Nanobody changes against a Nitrospina methyltransferase

The surface this nanobody covers on the Nitrospina methylated-DNA--protein-cysteine methyltransferase consists of a proline-containing loop and two helical stretches, where aromatic side chains mix with charged ones. All structures and binding effects here come from computation, not experiment.

Target sequence: MASVGYLVRKGHSTMQPIRKHQRIETDSLFYASMDSPIGILGIASTHKGVCNIRTAQKSERQFVGYLEDVYIARPVADSRRLKPVLDQLEGYFKGEVTEFDCDLDISCGTPFQRKVWRQLMTIPFGETRSYGWLAEKLDNPNASRAVGNANGKNPVPVIIPCHRVIHADGGMGGYTGGLHIKEFLLDLETHTHAAV

Starting nanobody: QVQLVETGGGLVQPGGSLRLSCTASGFTFSNDFMTWYRQAPGKQRELVAVISSSGNIKNYTDSVRGRFTISRDNTKNMVYLQMNSLKPEDTAVYYCNVFPSKSWGQGTQVTVSS

This is the structural model for those sequences.
Amino acid sequence: MASVGYLVRKGHSTMQPIRKHQRIETDSLFYASMDSPIGILGIASTHKGVCNIRTAQKSERQFVGYLEDVYIARPVADSRRLKPVLDQLEGYFKGEVTEFDCDLDISCGTPFQRKVWRQLMTIPFGETRSYGWLAEKLDNPNASRAVGNANGKNPVPVIIPCHRVIHADGGMGGYTGGLHIKEFLLDLETHTHAAV
Amino acid sequence: QVQLVETGGGLVQPGGSLRLSCTASGFTFSNDFMTWYRQAPGKQRELVAVISSSGNIKNYTDSVRGRFTISRDNTKNMVYLQMNSLKPEDTAVYYCNVFPSKSWGQGTQVTVSS
């Protein structure tokens, strides 16, 4: 992975750790944020579709800072462009939307990561699957650790339902942003199915 | 129109407890997530706790997890926030709301003096 050496943050005289990650190249980057029962969500898209969601942001500014660290393209605020997905996210948290209808841009992932993320999208709302099941679906039944790592690197949580994968014994596993968010999403999906 | 009235704030010593109440009207109380937010002077309003319509789903911001408990009584259209082990950092005006409303009541002041 090549580092991008020009992530200079504010010209500090001390050498702050410069991110040595390869920044993601896109032709464009649009963003918005929204309030939710799990805190502020940051949502970003390219012209191809939603490419990033961050949970539990302290502010929209924090989310923009993250985008500037990860993407080469300058993030541009555009809530009108993102309105269709923002409305679906609001509906999801209200228990009214159980499937997302939006384009995704997951081109940032390796071929293996993209296979994992696409398979995640086959897990229905209100259901869970094991890491072993996911590994088997990818024709690699001995790769549960690698599948778990890819699941944890999901760039578009909530919409790509990485929270729906748990251990075979019912243990929660991990979740980026905190296990309490995974528990919340699973509880929401379970109680929505039970409501009449 | 949504109407929310917060009560129960006051002055308390560190380590103390308070119970906030919210009376809600102007919407179907039993169908929505109810929230508590707080705003300290010079800070943005932040989510503190959320509770689902059934009361079975709860979430808390990290700084209050394990110390605060949100609850609701749908028969009385009330939401509560039990605040234990209070710290000076909890000093703020506390507001209840309903997701995703942007309308706010007057809130109730909680002051934790060191």

Numbering is sequential along each chain, not by an antibody scheme. At the start, binder residues Phe33, Val50, Asn59 and Phe99 gather around the target's loop residue Pro37. CDR3 also reaches the target helix carrying Glu90, Phe93 and Lys94, while CDR2 and framework Arg65 cover the stretch from target His180 to His191. Each mutant is made from the current lead, initially this design.

Pro100Ser is predicted to be strongly unfavorable against this target. The CDR3 proline rests against target Glu90, and with serine the binder has no reliable placement. The ring may supply both a contact and a useful restraint on the loop, so Pro100 stays.

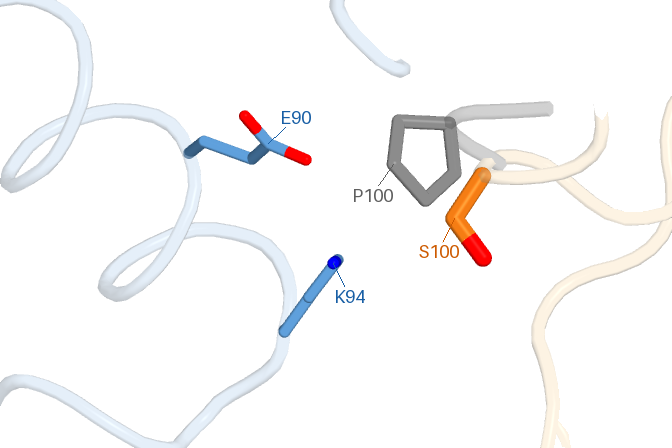
Pro100Ser beside target Glu90 and Lys94, with the old side chain gray, the new one orange and target residues blue. These views use one predicted model apiece and draw its polar contacts as dashes; the discussion ignores those that don't recur across predictions.

With Phe33Leu+Phe99Leu, predicted binding deteriorates sharply versus the current lead. Phe33 in CDR1 touches target Pro37, Phe184 and Leu188, and Phe99 in CDR3 touches target Ser36, Pro37, Glu90, Phe93 and Lys94. The mutant gives no dependable complex. Leucine is still hydrophobic, which suggests that ring size or shape matters at one or both positions.

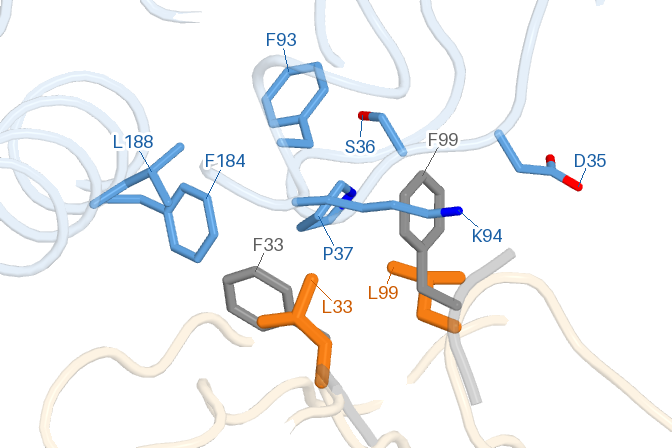
Phe33Leu+Phe99Leu with target Pro37, Phe93, Phe184 and their neighbors.

Introducing Phe99Trp into the binder raises its predicted affinity. Tryptophan keeps all of the phenylalanine's partners and also reaches target Asp35, hydrogen bonding to its backbone. The larger ring and its NH donor plausibly explain the gain, even though binder Phe33 loses touch with target Leu188. This mutant becomes the current lead.

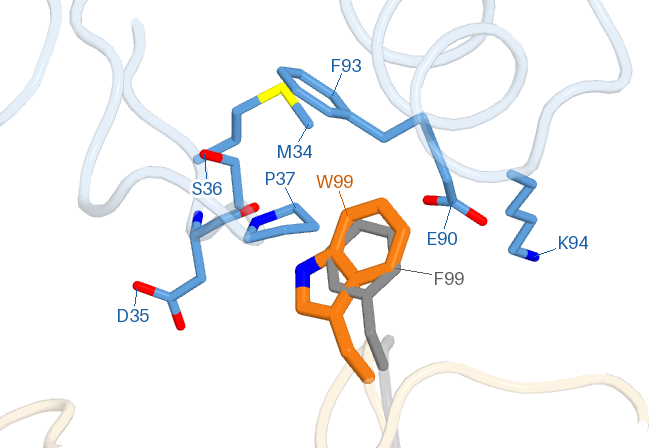
Phe99Trp among target Asp35, Ser36, Pro37, Glu90, Phe93 and Lys94.

The computed effect of Val50Ile+Asn56Leu on binding is strongly negative. Both CDR2 positions keep their partners, target Pro37 for residue 50 and target His191 for residue 56, so the contacts do not explain the drop. Crowding at the proline or lost polarity beside the histidine are possibilities. Neither change is kept.

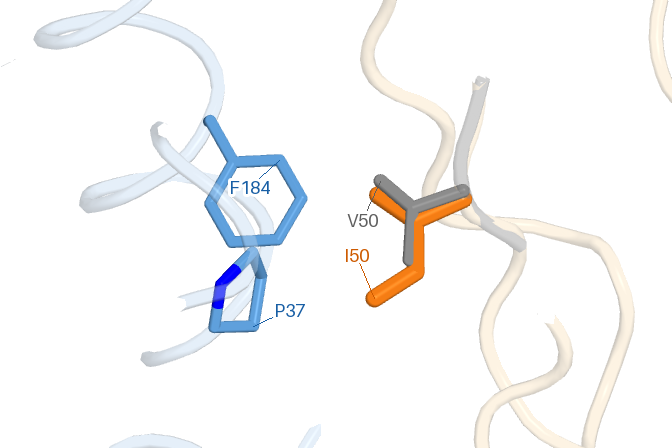
Val50Ile next to target Pro37 and Phe184.

Asn59Gly comes out as highly unfavorable in the prediction and is discarded. This CDR2 asparagine hydrogen bonds to the backbone of target Pro37 and leans on target Phe184, bridging loop and helix. Glycine has no side chain for either job and adds flexibility, which may be why no convincing bound arrangement emerges.

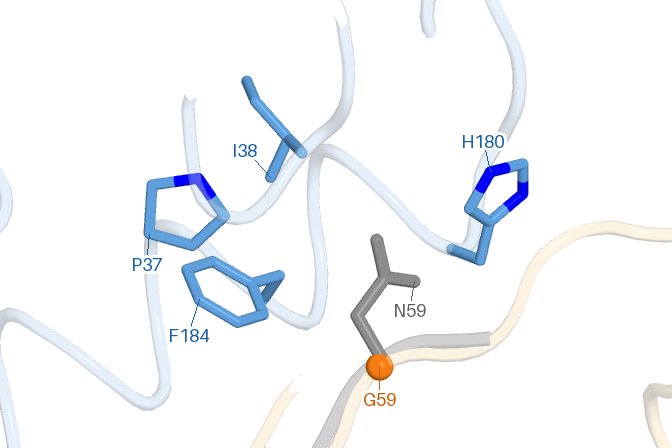
Asn59Gly, overlaid on the earlier design's pose, with target Pro37, Ile38, His180 and Phe184.

For Asn56Tyr+Lys58Leu+Trp99Gln+Pro100Tyr, modelled binding falls far below the current lead. In the lead, Asn56 meets target His191, Lys58 only grazes target Phe184, and Trp99 and Pro100 form the CDR3 contact patch. The mutant cannot be placed with confidence. Losing the indole and proline is a likely cost, but no single change can be blamed.

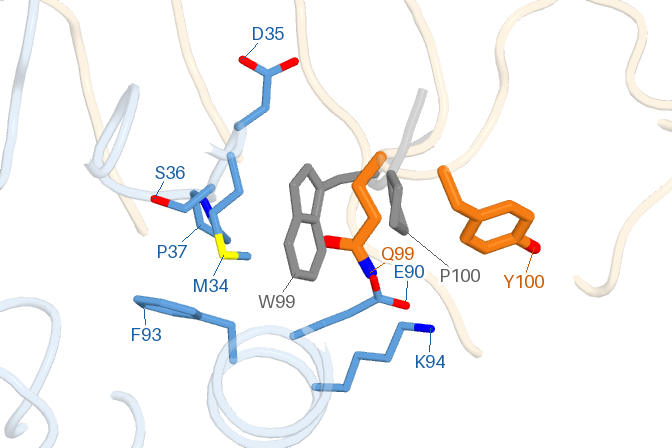
Trp99Gln+Pro100Tyr, overlaid on the earlier design's pose, near target Asp35, Pro37, Glu90 and Phe93.

Introducing Phe33Tyr+Val50Tyr+Ile57Tyr+Asn59Ile greatly lowers the expected affinity. Three of the original residues touch target Pro37, while Ile57 lies against target Phe184, Asp187, Leu188 and His191. The new contacts are too uncertain to read. The tyrosines may overfill the site, and isoleucine cannot reproduce the side-chain hydrogen bond of Asn59. The lead is unchanged.

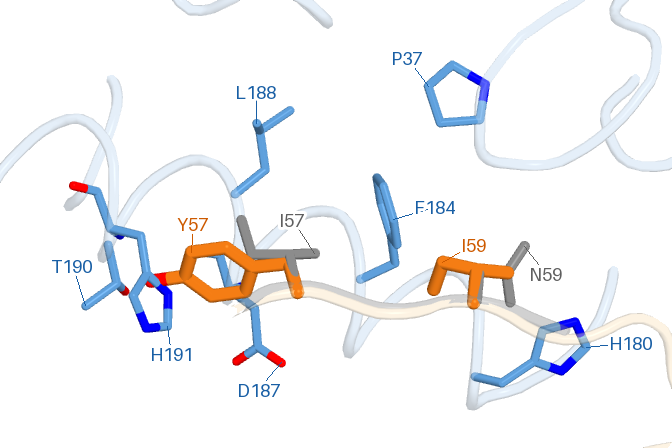
Ile57Tyr+Asn59Ile, overlaid on the earlier design's pose, with target Pro37, Phe184, Asp187 and His191.

The predicted effect of Ser52Asn+Lys102Ser on binding is positive. Neither position, in CDR2 and CDR3 respectively, holds a consistent target contact before or after. Elsewhere, binder Asn56 gains a hydrogen bond to target His191, and binder Ile57 loses target Leu188. The benefit may therefore be indirect, perhaps through loop shape. Both changes enter the current lead.

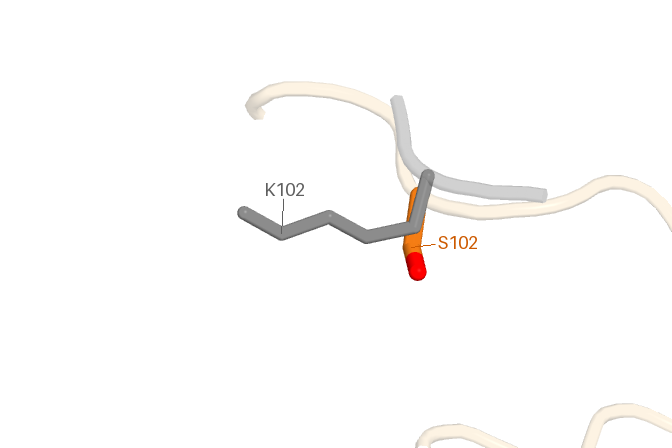
Lys102Ser, with no target residue near enough to draw.

Ile57Leu has essentially no predicted effect on binding to this target. The CDR2 side chain stays on target Phe184 and Asp187 and trades His191 for Leu188. That looks like an even exchange between similarly sized aliphatic residues, and the lead retains isoleucine.

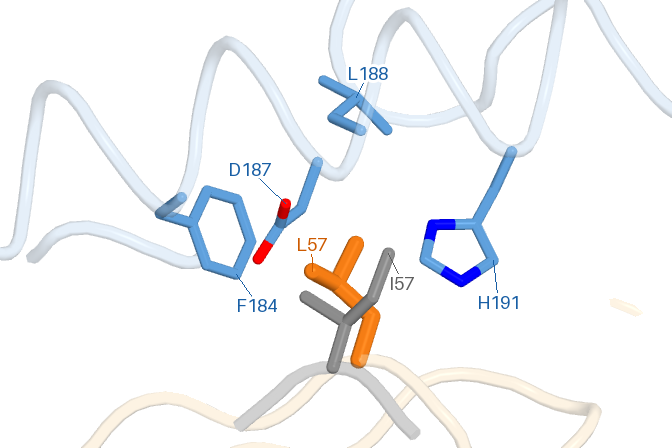
Ile57Leu against target Phe184, Asp187, Leu188 and His191.

With Asp32Asn+Ser53Pro+Ser54Asp+Ile57Leu, computed binding improves over the current lead. Leu57 makes the same trade as before, and binder Phe33 loses target Phe184. Position 32 in CDR1 and positions 53 and 54 in CDR2 have no persistent target contact in either design. Since Ile57Leu alone is neutral, the other changes probably contribute, perhaps through loop stiffness or charge placement. All four are carried forward.

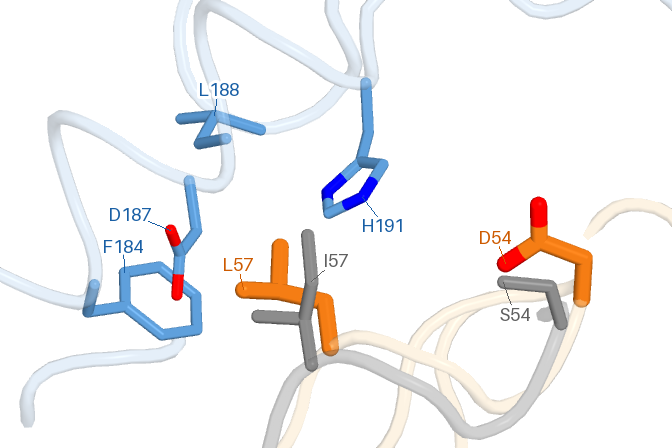
Ser54Asp+Ile57Leu with target Phe184, Asp187, Leu188 and His191.

Introducing Asn31Asp+Pro53Ala+Leu57Ile+Ser102Lys lowers the binder's predicted affinity. Ile57 keeps the leucine's partners and adds target His191, while the other three positions remain without stable contacts, so the interface offers no clear explanation. The mutant removes parts of both recently accepted sets, which is consistent with supporting loop residues mattering. It is set aside.

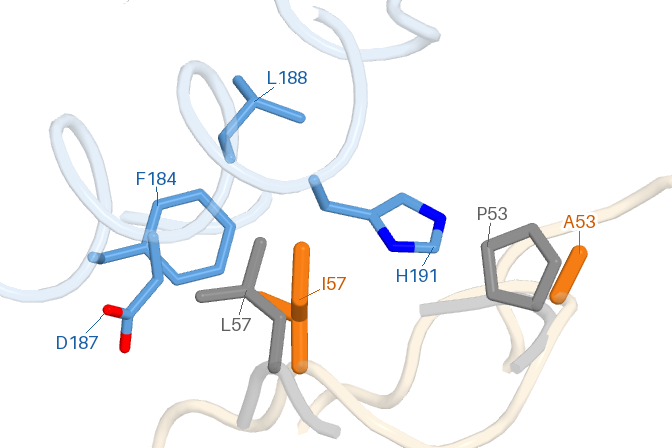
Pro53Ala+Leu57Ile with target Phe184, Asp187, Leu188 and His191.

The modelled effect of Phe33Ser on binding is severely negative. Target Pro37 is the ring's only remaining partner in the lead, yet serine leaves the binder without a well-defined position. Aromatic faces pack well against proline, and a small polar side chain probably leaves a gap there. Phe33 is retained.

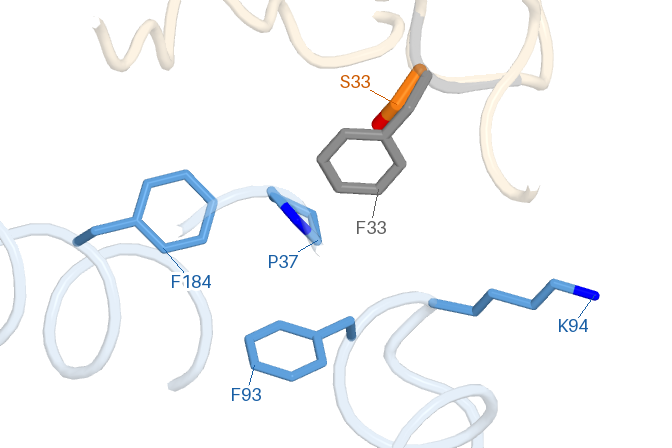
Phe33Ser near target Pro37, Phe93, Lys94 and Phe184.

Asn59Phe+Pro100Arg is computed to be very unfavorable and is not kept. Phe59 contacts target Ile38, His180 and Phe184 but gives up the hydrogen bond to Pro37. Arg100 forms a salt bridge with target Glu90 but loses the contact that proline now makes with target Lys94. The hydrogen bond to target His180 also passes from binder Arg65 to binder Asp62. The new interactions apparently do not repay what is lost.

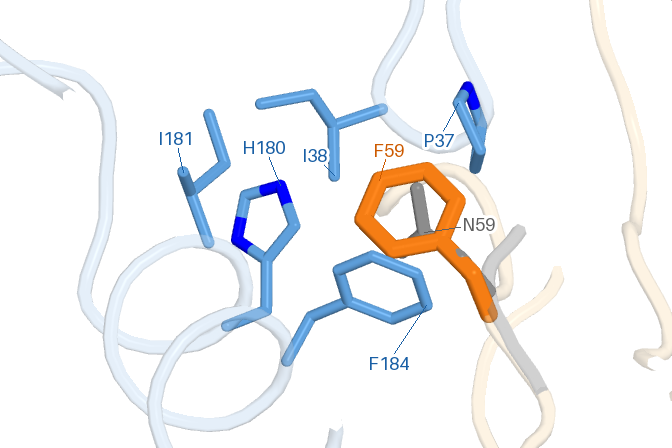
Asn59Phe among target Pro37, Ile38, His180, Ile181 and Phe184.

With Asn56His+Leu57Tyr+Lys58Met+Asn59Phe, predicted binding deteriorates steeply versus the current lead, which stands. In CDR2, residue 56 lets go of target His191, Tyr57 reaches that histidine in place of Leu188, and residue 58 loses its faint touch on target Phe184. Binder Phe33 regains Phe184. Phe59 again swaps the backbone hydrogen bond for packing, making it a reasonable suspect, although that change is never tested alone.

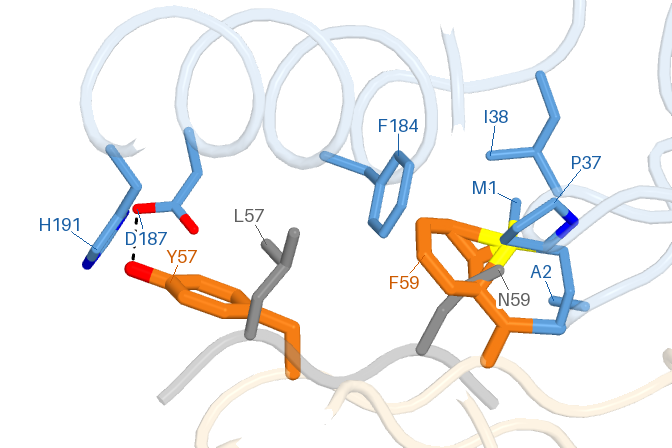
Leu57Tyr+Asn59Phe with target Pro37, Ile38, Phe184, Asp187 and His191.

Introducing Pro100Arg alone sharply lowers the expected affinity. The proline sits against target Glu90 and Lys94, whereas the arginine mutant yields no trustworthy complex. Together with the serine result, this suggests that proline's compact ring or backbone restraint matters more than a charge complementary to Glu90.

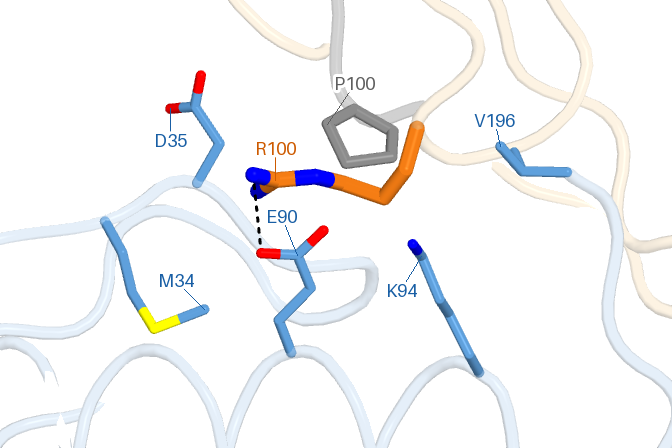
Pro100Arg near target Met34, Asp35, Glu90, Lys94 and Val196.

The best design overall is Asp32Asn+Ser52Asn+Ser53Pro+Ser54Asp+Ile57Leu+Phe99Trp+Lys102Ser. It has a confidently modelled interface and is predicted to bind far better than the starting nanobody.

Final sequence: QVQLVETGGGLVQPGGSLRLSCTASGFTFSNNFMTWYRQAPGKQRELVAVINPDGNLKNYTDSVRGRFTISRDNTKNMVYLQMNSLKPEDTAVYYCNVWPSSSWGQGTQVTVSS

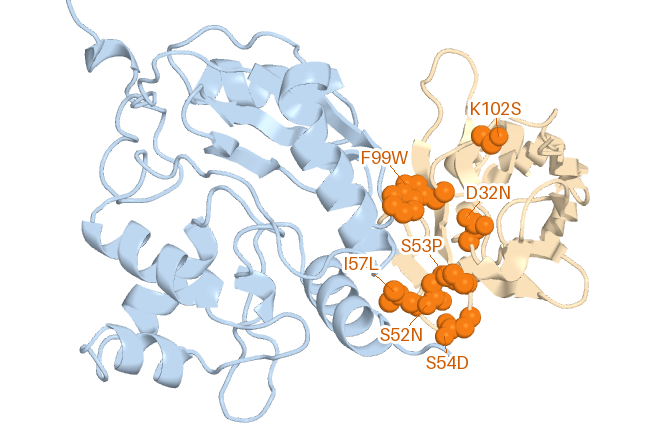
The final complex, with the target pale blue, the binder pale orange and side chains that differ from the start as orange spheres.

The predictions favor a binder that surrounds target Pro37 and hydrogen bonds to the nearby backbone. That means tryptophan at binder position 99, asparagine at 59 and phenylalanine at 33, with Pro100 against target Glu90 and Lys94. On the other helix, binder position 57 accepts leucine or isoleucine, while Asn56 and Arg65 meet target His191 and His180. Val50 and Asn56 are sensible to keep, though they are only changed in combinations, and Arg65 is never varied.

The predictions also reward some combinations of loop changes outside the direct contacts. They disfavor shrinking binder Phe33 or Asn59 to a tiny residue, replacing Pro100 even when a salt bridge is on offer, and loading the contact face of CDR2 with bulkier side chains.